The target is small ribosomal subunit protein bS6 from Bacillota.

Target sequence: MREYETMYILDPELDEESINGLVDKFKALIEERGGEVKEIDRWGKRRLAYPISHRKEGYYVVMNFSATPSAAQEMERVFKITTGVLRHIIFRKDK

Starting nanobody, numbered sequentially along the chain: QVQLQESGGGLVQAGGSLRLSCAAAGRLSDNIIFGWFRQAPGKEREFVGTMKWSTGGTYYADSVKGRFIISRDNAKNTVYLQMNSLKPEDTAVYYCAAMDFSKSSPEVPAYWGQGTQVTVSS

Here is the predicted structure of the unmutated complex.
Amino acid sequence: MREYETMYILDPELDEESINGLVDKFKALIEERGGEVKEIDRWGKRRLAYPISHRKEGYYVVMNFSATPSAAQEMERVFKITTGVLRHIIFRKDK
Amino acid sequence: QVQLQESGGGLVQAGGSLRLSCAAAGRLSDNIIFGWFRQAPGKEREFVGTMKWSTGGTYYADSVKGRFIISRDNAKNTVYLQMNSLKPEDTAVYYCAAMDFSKSSPEVPAYWGQGTQVTVSS
Repeated sequence: MREYETMYILDPELDEESINGLVDKFKALIEERGGEVKEIDRWGKRRLAYPISHRKEGYYVVMNFSATPSAAQEMERVFKITTGVLRHIIFRKDK
Repeated sequence: QVQLQESGGGLVQAGGSLRLSCAAAGRLSDNIIFGWFRQAPGKEREFVGTMKWSTGGTYYADSVKGRFIISRDNAKNTVYLQMNSLKPEDTAVYYCAAMDFSKSSPEVPAYWGQGTQVTVSS
């Protein structure tokens, strides 16, 4: 088990229900693989540091969790294929 | 405010290596995330990799994973990009950015360097 922090950016045009569903999806993905989600912090809509697909804003979520490397890799794979996820970063915290 | 200065760019043969430096002047808070980006002529700016300043944690774009290594020297307030096994498609202007991720701010301020040219010849 390793400690991770992920920051992912959601399409700001999604309604609240869709945002909640995506956040729950990624939390469940980690927990179903034996991980523990320690904190989810919704930063909300913010201007992007750089444009993504011509968008200048995104809805930022920060999640701190513990998981196996394979569970973190699966979350990364799902981020890449999930409609509405504009960007993701996953940091390993434990050093 | 953070001011950034890139250096270390140049001309290199395919398969070669370069190390870029990004020297930061100003106060670096625990909220700073450094990023390396690149832009080839006629293309959009592309994410390369990132480092959280407080922990040293890194994350890389798939196109550079295993070839590029981001490191830091805390005493010099400097972030490095070690680029190995360079390919012609790595040719671009490389930019360093410092992004201040404060929960209390409605914006993510980004401070950019001027860029350094990397040219990889085949």

Every structure here is computed, and every statement about binding comes from a prediction, not a measurement.

## Mutant 1

The nanobody receives p.Ile33Phe in CDR1, p.Gly57Asp in CDR2, and p.Glu107Val and p.Val108Ile in CDR3. Ile33 rests on the target's Phe91, which Gly57 only grazes; Glu107 forms a salt bridge with target Arg47, and Val108 lies against Arg46.

Predicted binding is stronger, and this becomes the baseline. Phe33 adds target Ile89, Asp57 settles on Phe91, and Ile108 reaches Tyr60 and makes a backbone hydrogen bond with Arg47. Val107 still touches Arg47. Better packing may outweigh the lost salt bridge, though no edit can be credited alone.

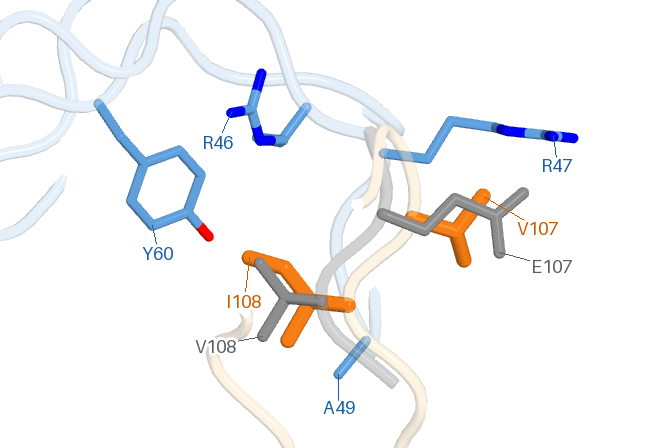
Binder edits p.Val108Ile and p.Glu107Val beside target Arg46, Arg47, Ala49 and Tyr60, with old side chains gray, new ones orange and target residues blue. In every panel, a dashed line is a polar contact in that particular model; the text goes by what most predictions agree on, which may be fewer bonds.

## Mutant 2

Next come p.Phe33Val, p.Thr50Tyr and p.Pro106Gln. Phe33 and Thr50 both contact target Ile89 and Phe91, while Pro106 bonds to Arg47 backbone to backbone.

Predicted affinity decreases sharply. Tyr50 and Gln106 in the binder keep their predecessors' contacts, but Val33 lets go of Ile89. Thinner hydrophobic cover and a floppier loop are plausible causes.

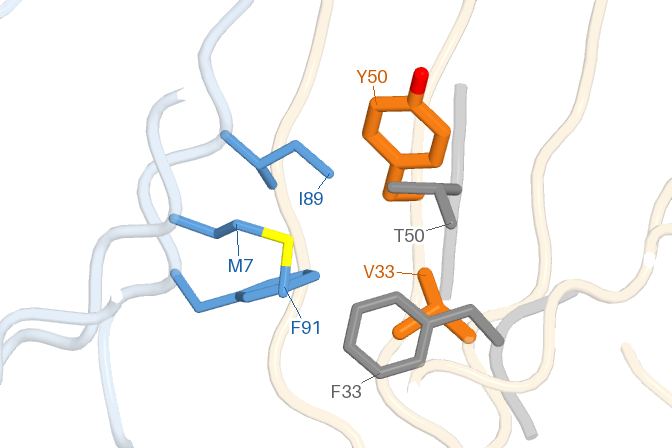
Edits p.Thr50Tyr and p.Phe33Val with target Met7, Ile89 and Phe91.

## Mutant 3

This mutant combines p.Asp57Gly, p.Lys103Arg, p.Pro106Asn and p.Ile108Val. Asp57 touches target Phe91; Lys103 pairs with Asp41, lies on Trp43 and hydrogen-bonds through backbone with Arg46. Pro106 and Ile108 bond to the Arg47 backbone, and Ile108 also contacts Arg46 and Tyr60.

The set is predicted to diminish binding. Arg103 loses Asp41 and Trp43, and Gly57 hardly reaches Phe91. Val108 trades Tyr60 for Leu48 and a backbone bond with Ala49, apparently too little compensation.

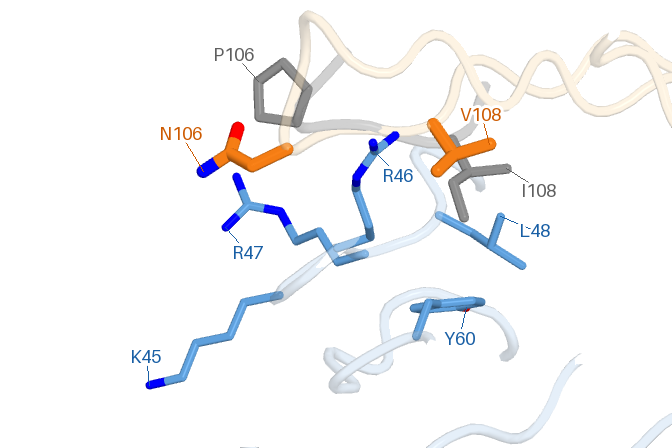
Edits p.Ile108Val and p.Pro106Asn with target Arg46, Arg47, Leu48 and Tyr60.

## Mutant 4

The edits are p.Tyr59Ile, p.Pro106Tyr and p.Ile108Gln. Tyr59, in CDR2, hydrogen-bonds to target Glu76 and His88 and spreads over Ile89, Ile90 and Phe91. Pro106 and Ile108 hold the Arg47 backbone.

Predicted binding is far weaker, with no reliable placement of the nanobody. Isoleucine cannot make tyrosine's hydrogen bonds, and glutamine is polar for a packing position; either could contribute.

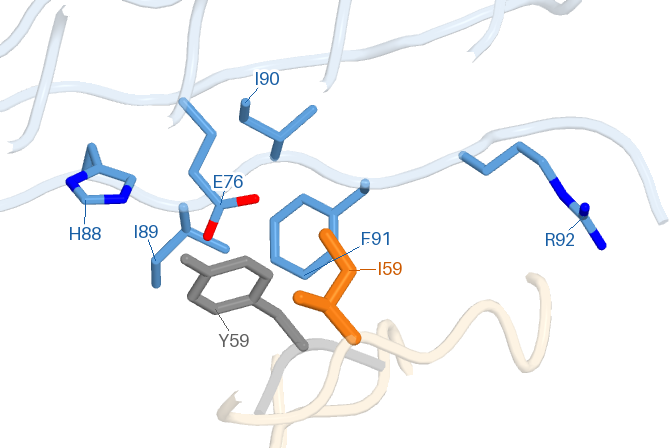
Edit p.Tyr59Ile with target Glu76, His88, Ile89, Ile90 and Phe91.

## Mutant 5

Here we have p.Thr58Ala, p.Phe101Tyr and p.Pro106Asp. Thr58 skims target Ile90 and Phe91, Phe101 sits among Met7, Trp43 and Tyr60, and Pro106 bonds to Arg47.

These edits are expected to hurt badly, and the pose becomes uncertain. A hydroxyl may be unwelcome in that greasy patch, but the loss of proline is equally suspect.

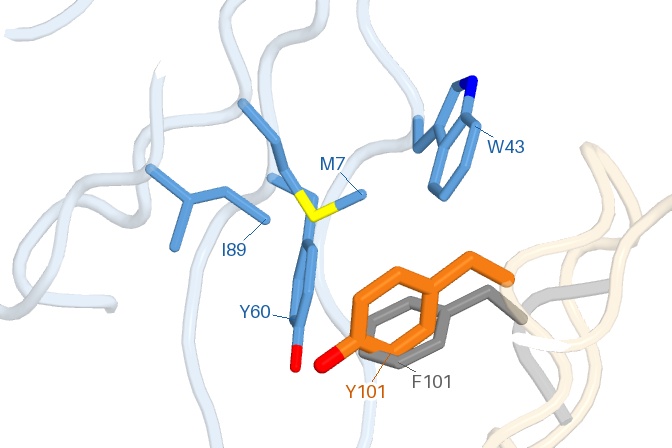
Edit p.Phe101Tyr with target Met7, Trp43, Tyr60 and Ile89.

## Mutant 6

The nanobody takes p.Asp57Gln, p.Ser105Lys and p.Ile108Phe. Asp57 contacts target Phe91, Ser105 has a backbone hydrogen bond with Arg46, and Ile108 lies against Arg46 and Tyr60.

The combination is predicted to stabilize the complex and becomes the baseline. Phe108 adds target Trp43 and Ala49, Gln57 bonds to the Lys93 backbone, and Lys105 preserves the Arg46 bond. Binder Phe101 also gains Ala49, and Lys65 pairs with target Glu76. The ring at 108 probably fills its aromatic surroundings better, although it is not tested alone.

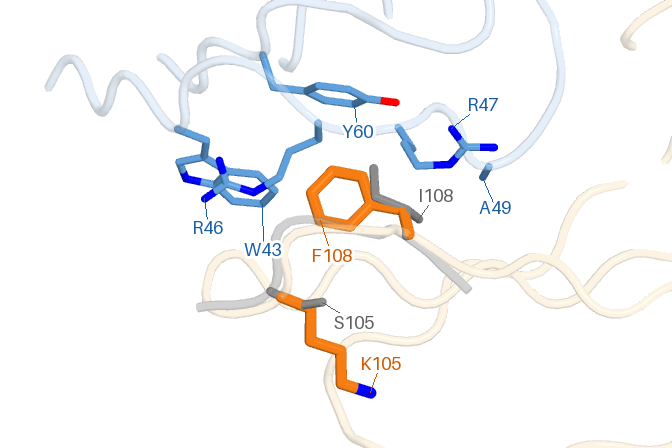
Edits p.Ile108Phe and p.Ser105Lys with target Trp43, Arg46, Arg47, Ala49 and Tyr60.

## Mutant 7

Now consider p.Phe33Thr, p.Lys52Thr and p.Pro106Ala. Phe33 covers target Met7, Ile89 and Phe91, Lys52 pairs with Glu5 and leans on Phe91, and Pro106 bonds to Arg47.

Predicted affinity falls steeply, leaving no trustworthy pose. Threonine offers neither a broad ring nor a positive charge, so the grip around target Phe91 probably suffers.

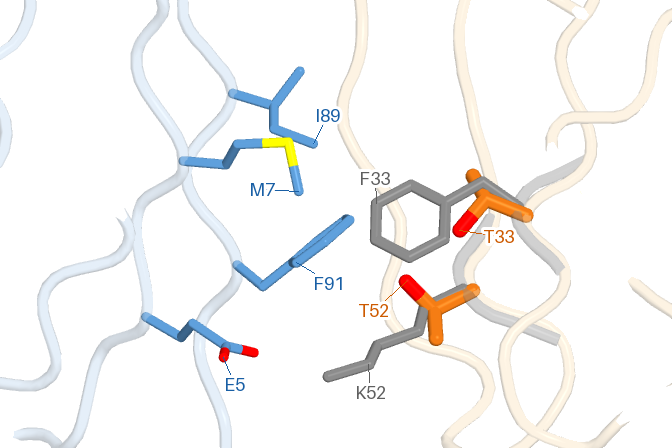
Edits p.Phe33Thr and p.Lys52Thr, overlaid on the baseline pose, with target Glu5, Met7, Ile89 and Phe91.

## Mutant 8

This one carries p.Gln57Gly, p.Pro106Asn and p.Phe108Ile. Gln57 touches target Phe91 and Lys93, Pro106 bonds to Arg47, and Phe108 spans Trp43, Arg46, Ala49 and Tyr60.

The edits are predicted to destabilize the complex severely. Gly57 loses Lys93, and Ile108 keeps only Arg46 and Tyr60. Binder Phe101 and Ala110 both leave target Ala49, suggesting that CDR3 loosens as a whole.

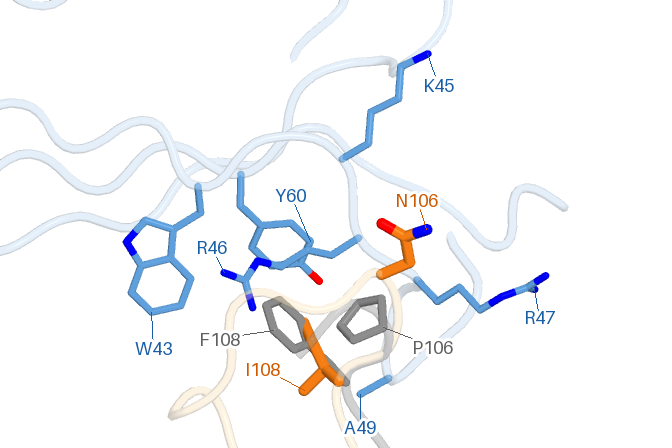
Edits p.Phe108Ile and p.Pro106Asn with target Trp43, Arg46, Arg47, Ala49 and Tyr60.

## Mutant 9

The pair here is p.Tyr59Trp and p.Lys105Arg. Tyr59 hydrogen-bonds to target Glu76 and His88, and Lys105 has its backbone bond with Arg46.

Predicted binding is much weaker. Arg105 keeps its bond, whereas Trp59 covers much the same surface as tyrosine without the hydrogen bonds. Binder Phe33 also slips off target Met7, and Phe101 off Ala49. An aromatic ring alone seems insufficient at 59.

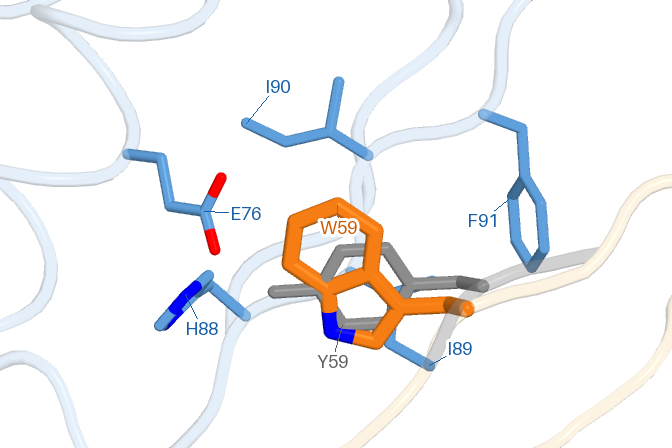
Edit p.Tyr59Trp with target Glu76, His88, Ile89, Ile90 and Phe91.

## Mutant 10

We turn to p.Lys52Asn, p.Tyr59Asn and p.Phe108Tyr. Lys52 pairs with target Glu5, Tyr59 bonds to Glu76 and His88, and Phe108 nestles by Trp43 and Tyr60.

A large drop in predicted affinity follows, and the docking is unresolved. Asparagine is neutral and probably too short to replace either CDR2 side chain, which obscures any effect of Tyr108.

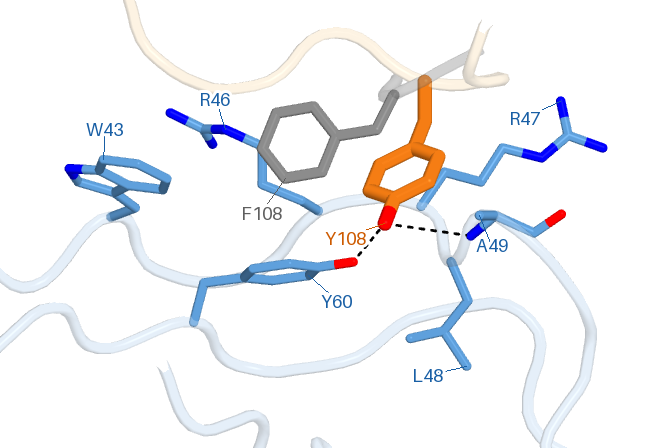
Edit p.Phe108Tyr with target Trp43, Arg46, Ala49 and Tyr60.

## Mutant 11

The edits are p.Phe33Lys, p.Thr50Ser, p.Thr58Ala and p.Tyr59Phe. All the original residues border target Phe91, Thr58 only lightly; Phe33 also covers Met7 and Ile89, and Tyr59 bonds to Glu76 and His88.

Together they are predicted to diminish binding greatly, and no dependable pose emerges. Placing a charge on a hydrophobic patch while removing tyrosine's hydroxyl is a likely explanation.

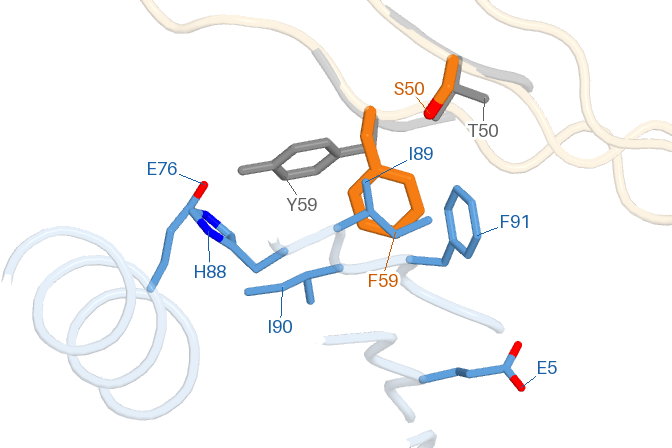
Edits p.Tyr59Phe and p.Thr50Ser, overlaid on the baseline pose, with target Glu76, His88, Ile89 and Phe91.

## Mutant 12

This mutant brings together p.Lys52Arg, p.Tyr59Lys, p.Phe101Tyr and p.Phe108Trp. Lys52 engages target Glu5 and Tyr59 engages Glu76 and His88, while both phenylalanines contact Trp43, Ala49 and Tyr60.

The complex is predicted to be far less stable, its arrangement uncertain. Enlarging both rings may crowd their shared site, and lysine lacks tyrosine's flat packing face.

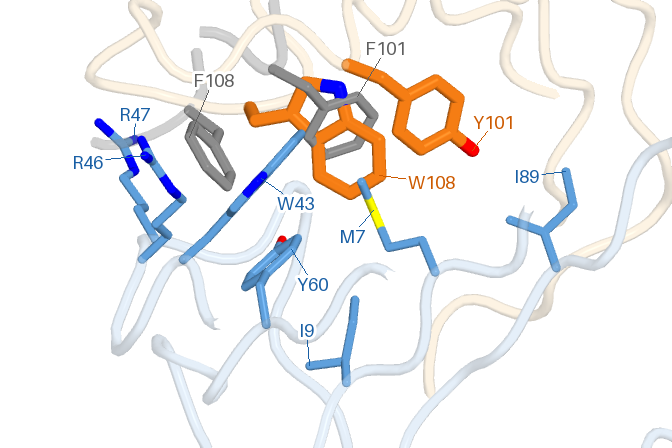
Edits p.Phe108Trp and p.Phe101Tyr with target Met7, Trp43, Arg46 and Tyr60.

## Mutant 13

CDR3 receives p.Lys103Gly and p.Pro109Thr. Lys103 pairs with target Asp41, lies along Trp43 and bonds to Arg46; Pro109 just brushes Ala49.

This is expected to hurt considerably, and the nanobody cannot be placed with confidence. Glycine removes both charge and packing, and either edit could make the loop more flexible.

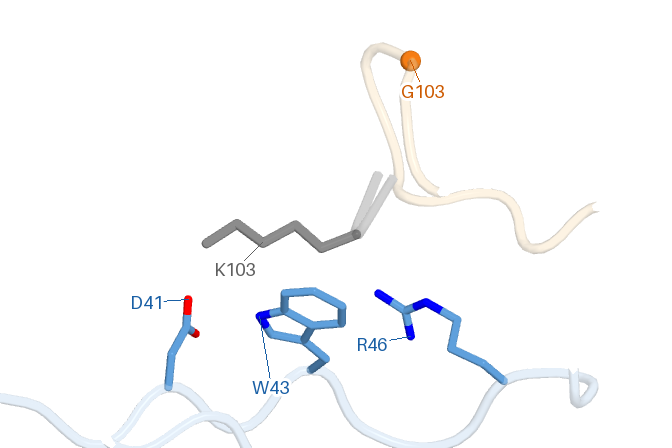
Edit p.Lys103Gly, overlaid on the baseline pose, with target Asp41, Trp43 and Arg46.

## Mutant 14

Next are p.Gln57Gly, p.Pro106Asn, p.Phe108Val and p.Ala110Glu. Gln57 touches target Phe91 and Lys93, Pro106 bonds to Arg47, Phe108 spans Trp43 to Tyr60, and Ala110 rests on Ala49.

Predicted binding weakens drastically, without a settled pose. As in mutant 8, shrinking 108 probably leaves a gap, and glutamate may fit poorly against target Ala49.

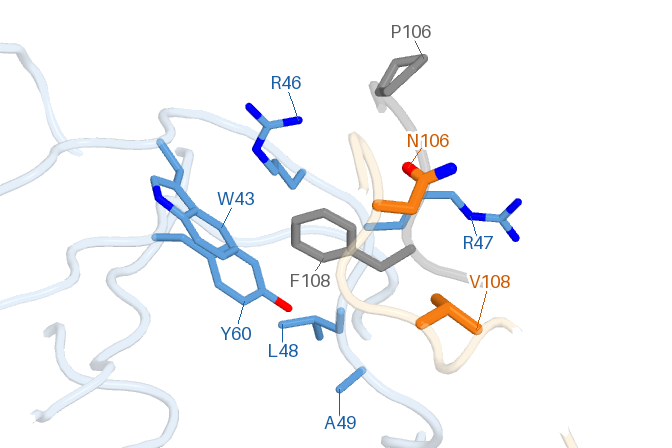
Edits p.Phe108Val and p.Pro106Asn with target Trp43, Arg46, Arg47, Ala49 and Tyr60.

## Mutant 15

The edits are p.Gln57Asp and p.Ser102Asp. Gln57 contacts target Phe91 and bonds to the Lys93 backbone; Ser102 has no lasting contact with the target.

The pair is predicted to boost binding greatly, giving a new baseline. Asp57 keeps only Phe91, and Asp102 has no persistent partner. Binder Thr50 regains target Ile89, and Phe108 adds a backbone bond with Ala49, but these contacts hardly explain so large a gain. The added negative charge might complement nearby target arginines and lysines, or Asp102 might steady the loop.

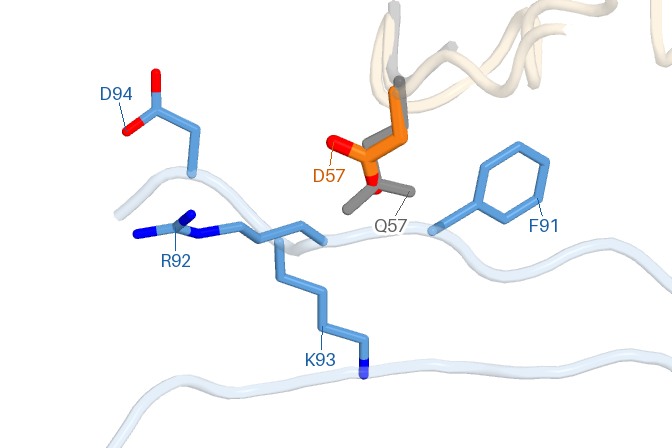
Edit p.Gln57Asp with target Phe91, Arg92, Lys93 and Asp94.

## Mutant 16

The nanobody now takes p.Asp57Leu, p.Tyr59Arg and p.Lys103Phe. Asp57 touches target Phe91, Tyr59 bonds to Glu76 and His88, and Lys103 pairs with Asp41.

Predicted affinity decreases dramatically, and the pose is unreliable. Phenylalanine cannot form the salt bridge, and arginine probably cannot reproduce tyrosine's fit, so both CDR2 and CDR3 may lose an anchor.

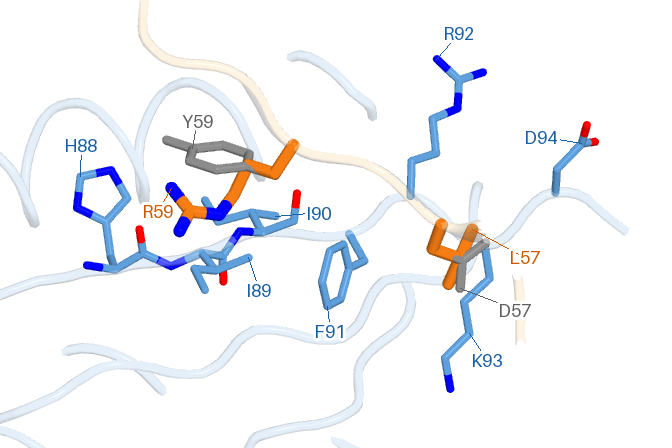
Edits p.Tyr59Arg and p.Asp57Leu, overlaid on the baseline pose, with target His88, Ile89, Ile90, Phe91 and Lys93.

## Mutant 17

This set is p.Phe33Met, p.Lys52His, p.Lys103Tyr and p.Pro109Met. Phe33 covers target Met7, Ile89 and Phe91; Lys52 and Lys103 pair with Glu5 and Asp41, respectively; Pro109 grazes Ala49.

Predicted binding is far weaker, and the nanobody docks differently. Met33 moves to target Trp43 and Arg46, His52 bonds to Arg46, and Tyr103 lands on Leu48, Ala49 and Tyr50. The lysines' salt bridges may have helped set the original orientation.

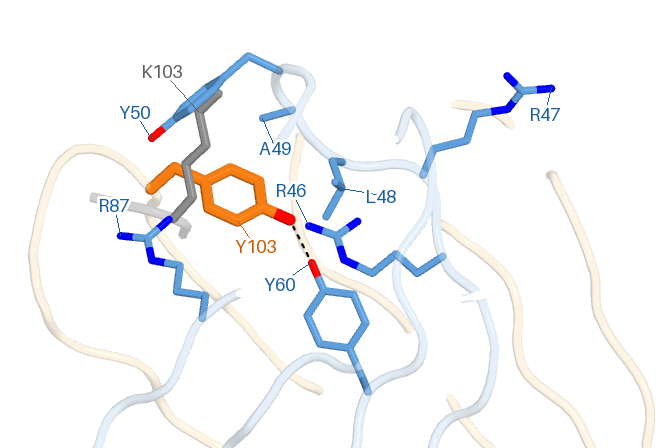
Edit p.Lys103Tyr, with the old binder overlaid on the new pose, near target Leu48, Ala49, Tyr50, Tyr60 and Arg87.

## Mutant 18

Here the edits are p.Asp57Gly, p.Lys103Arg, p.Pro106Asn and p.Ala110Gly. Asp57 contacts target Phe91, Lys103 holds Asp41, Trp43 and Arg46, Pro106 bonds to Arg47, and Ala110 touches Ala49.

The mutant is predicted to destabilize the complex. Unlike in mutant 3, Arg103 keeps lysine's contacts. However, both glycines pull away from their partners, and binder Phe108 loses its backbone bonds with target Arg47 and Ala49, consistent with a less ordered CDR3.

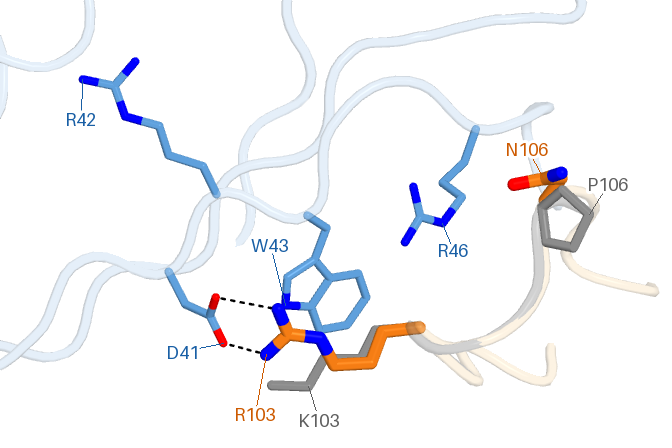
Edits p.Lys103Arg and p.Pro106Asn with target Asp41, Trp43 and Arg46.

## Mutant 19

This mutant has p.Phe33Gln, p.Thr58Trp and p.Tyr59Phe. Phe33 covers target Met7, Ile89 and Phe91, Thr58 skims Ile90 and Phe91, and Tyr59 bonds to Glu76 and His88.

The edits are expected to hurt a great deal. Gln33 retains only Phe91, and Trp58 makes little contact despite its size. Phe59 packs as tyrosine does but lacks the hydrogen bonds. The losses at 33 and 59 probably both count.

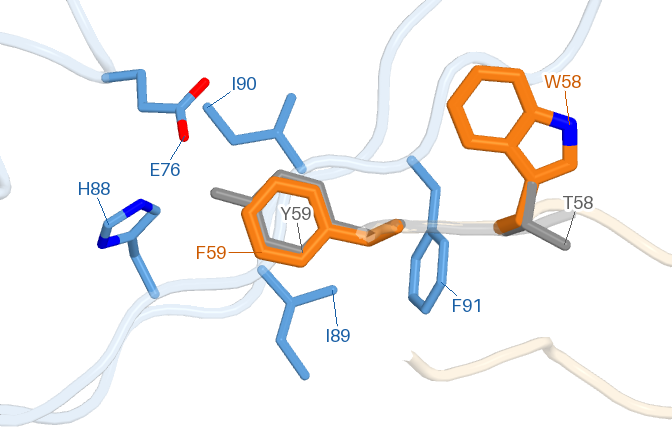
Edits p.Tyr59Phe and p.Thr58Trp with target Glu76, His88, Ile89, Ile90 and Phe91.

## What the target wants

The best design is mutant 15, predicted to bind far more strongly than the start. It carries p.Ile33Phe, p.Gly57Asp, p.Ser102Asp, p.Ser105Lys, p.Glu107Val and p.Val108Phe.

Its sequence: QVQLQESGGGLVQAGGSLRLSCAAAGRLSDNIFFGWFRQAPGKEREFVGTMKWSTGDTYYADSVKGRFIISRDNAKNTVYLQMNSLKPEDTAVYYCAAMDFDKSKPVFPAYWGQGTQVTVSS

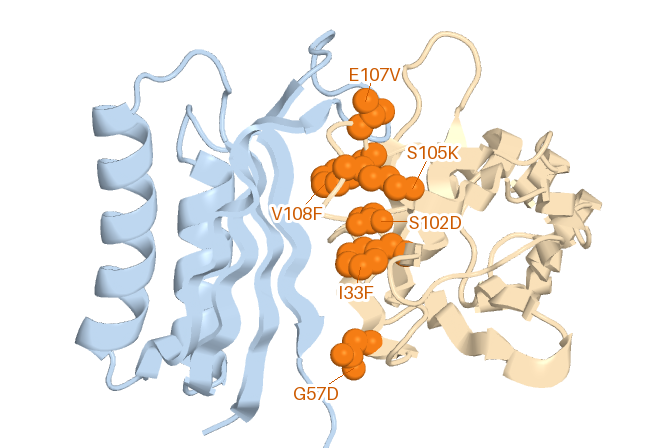
The whole final complex, target pale blue and binder pale orange, with side chains that differ from the start as orange spheres.

The predictions favor aromatic cover over the target's exposed strands: binder Phe33 on target Met7, Ile89 and Phe91, and binder Phe101 and Phe108 around target Trp43, Ala49 and Tyr60. At binder position 59 they favor tyrosine, which both packs and hydrogen-bonds to target Glu76 and His88. Binder Lys52 and Lys103 supply long, positive partners for target Glu5 and Asp41.

They also favor a CDR3 whose backbone pairs with target Arg46, Arg47 and Ala49, with Pro106 retained, and aspartates at binder positions 57 and 102 together, for reasons the contacts leave unclear.

Since edits always come in groups, single-position advice remains an inference. The predictions argue against small or polar residues at binder positions 33 and 108, enlarging the CDR3 rings, replacing Tyr59, neutralizing Lys52 or Lys103, and loosening CDR3 with glycines or by removing its prolines.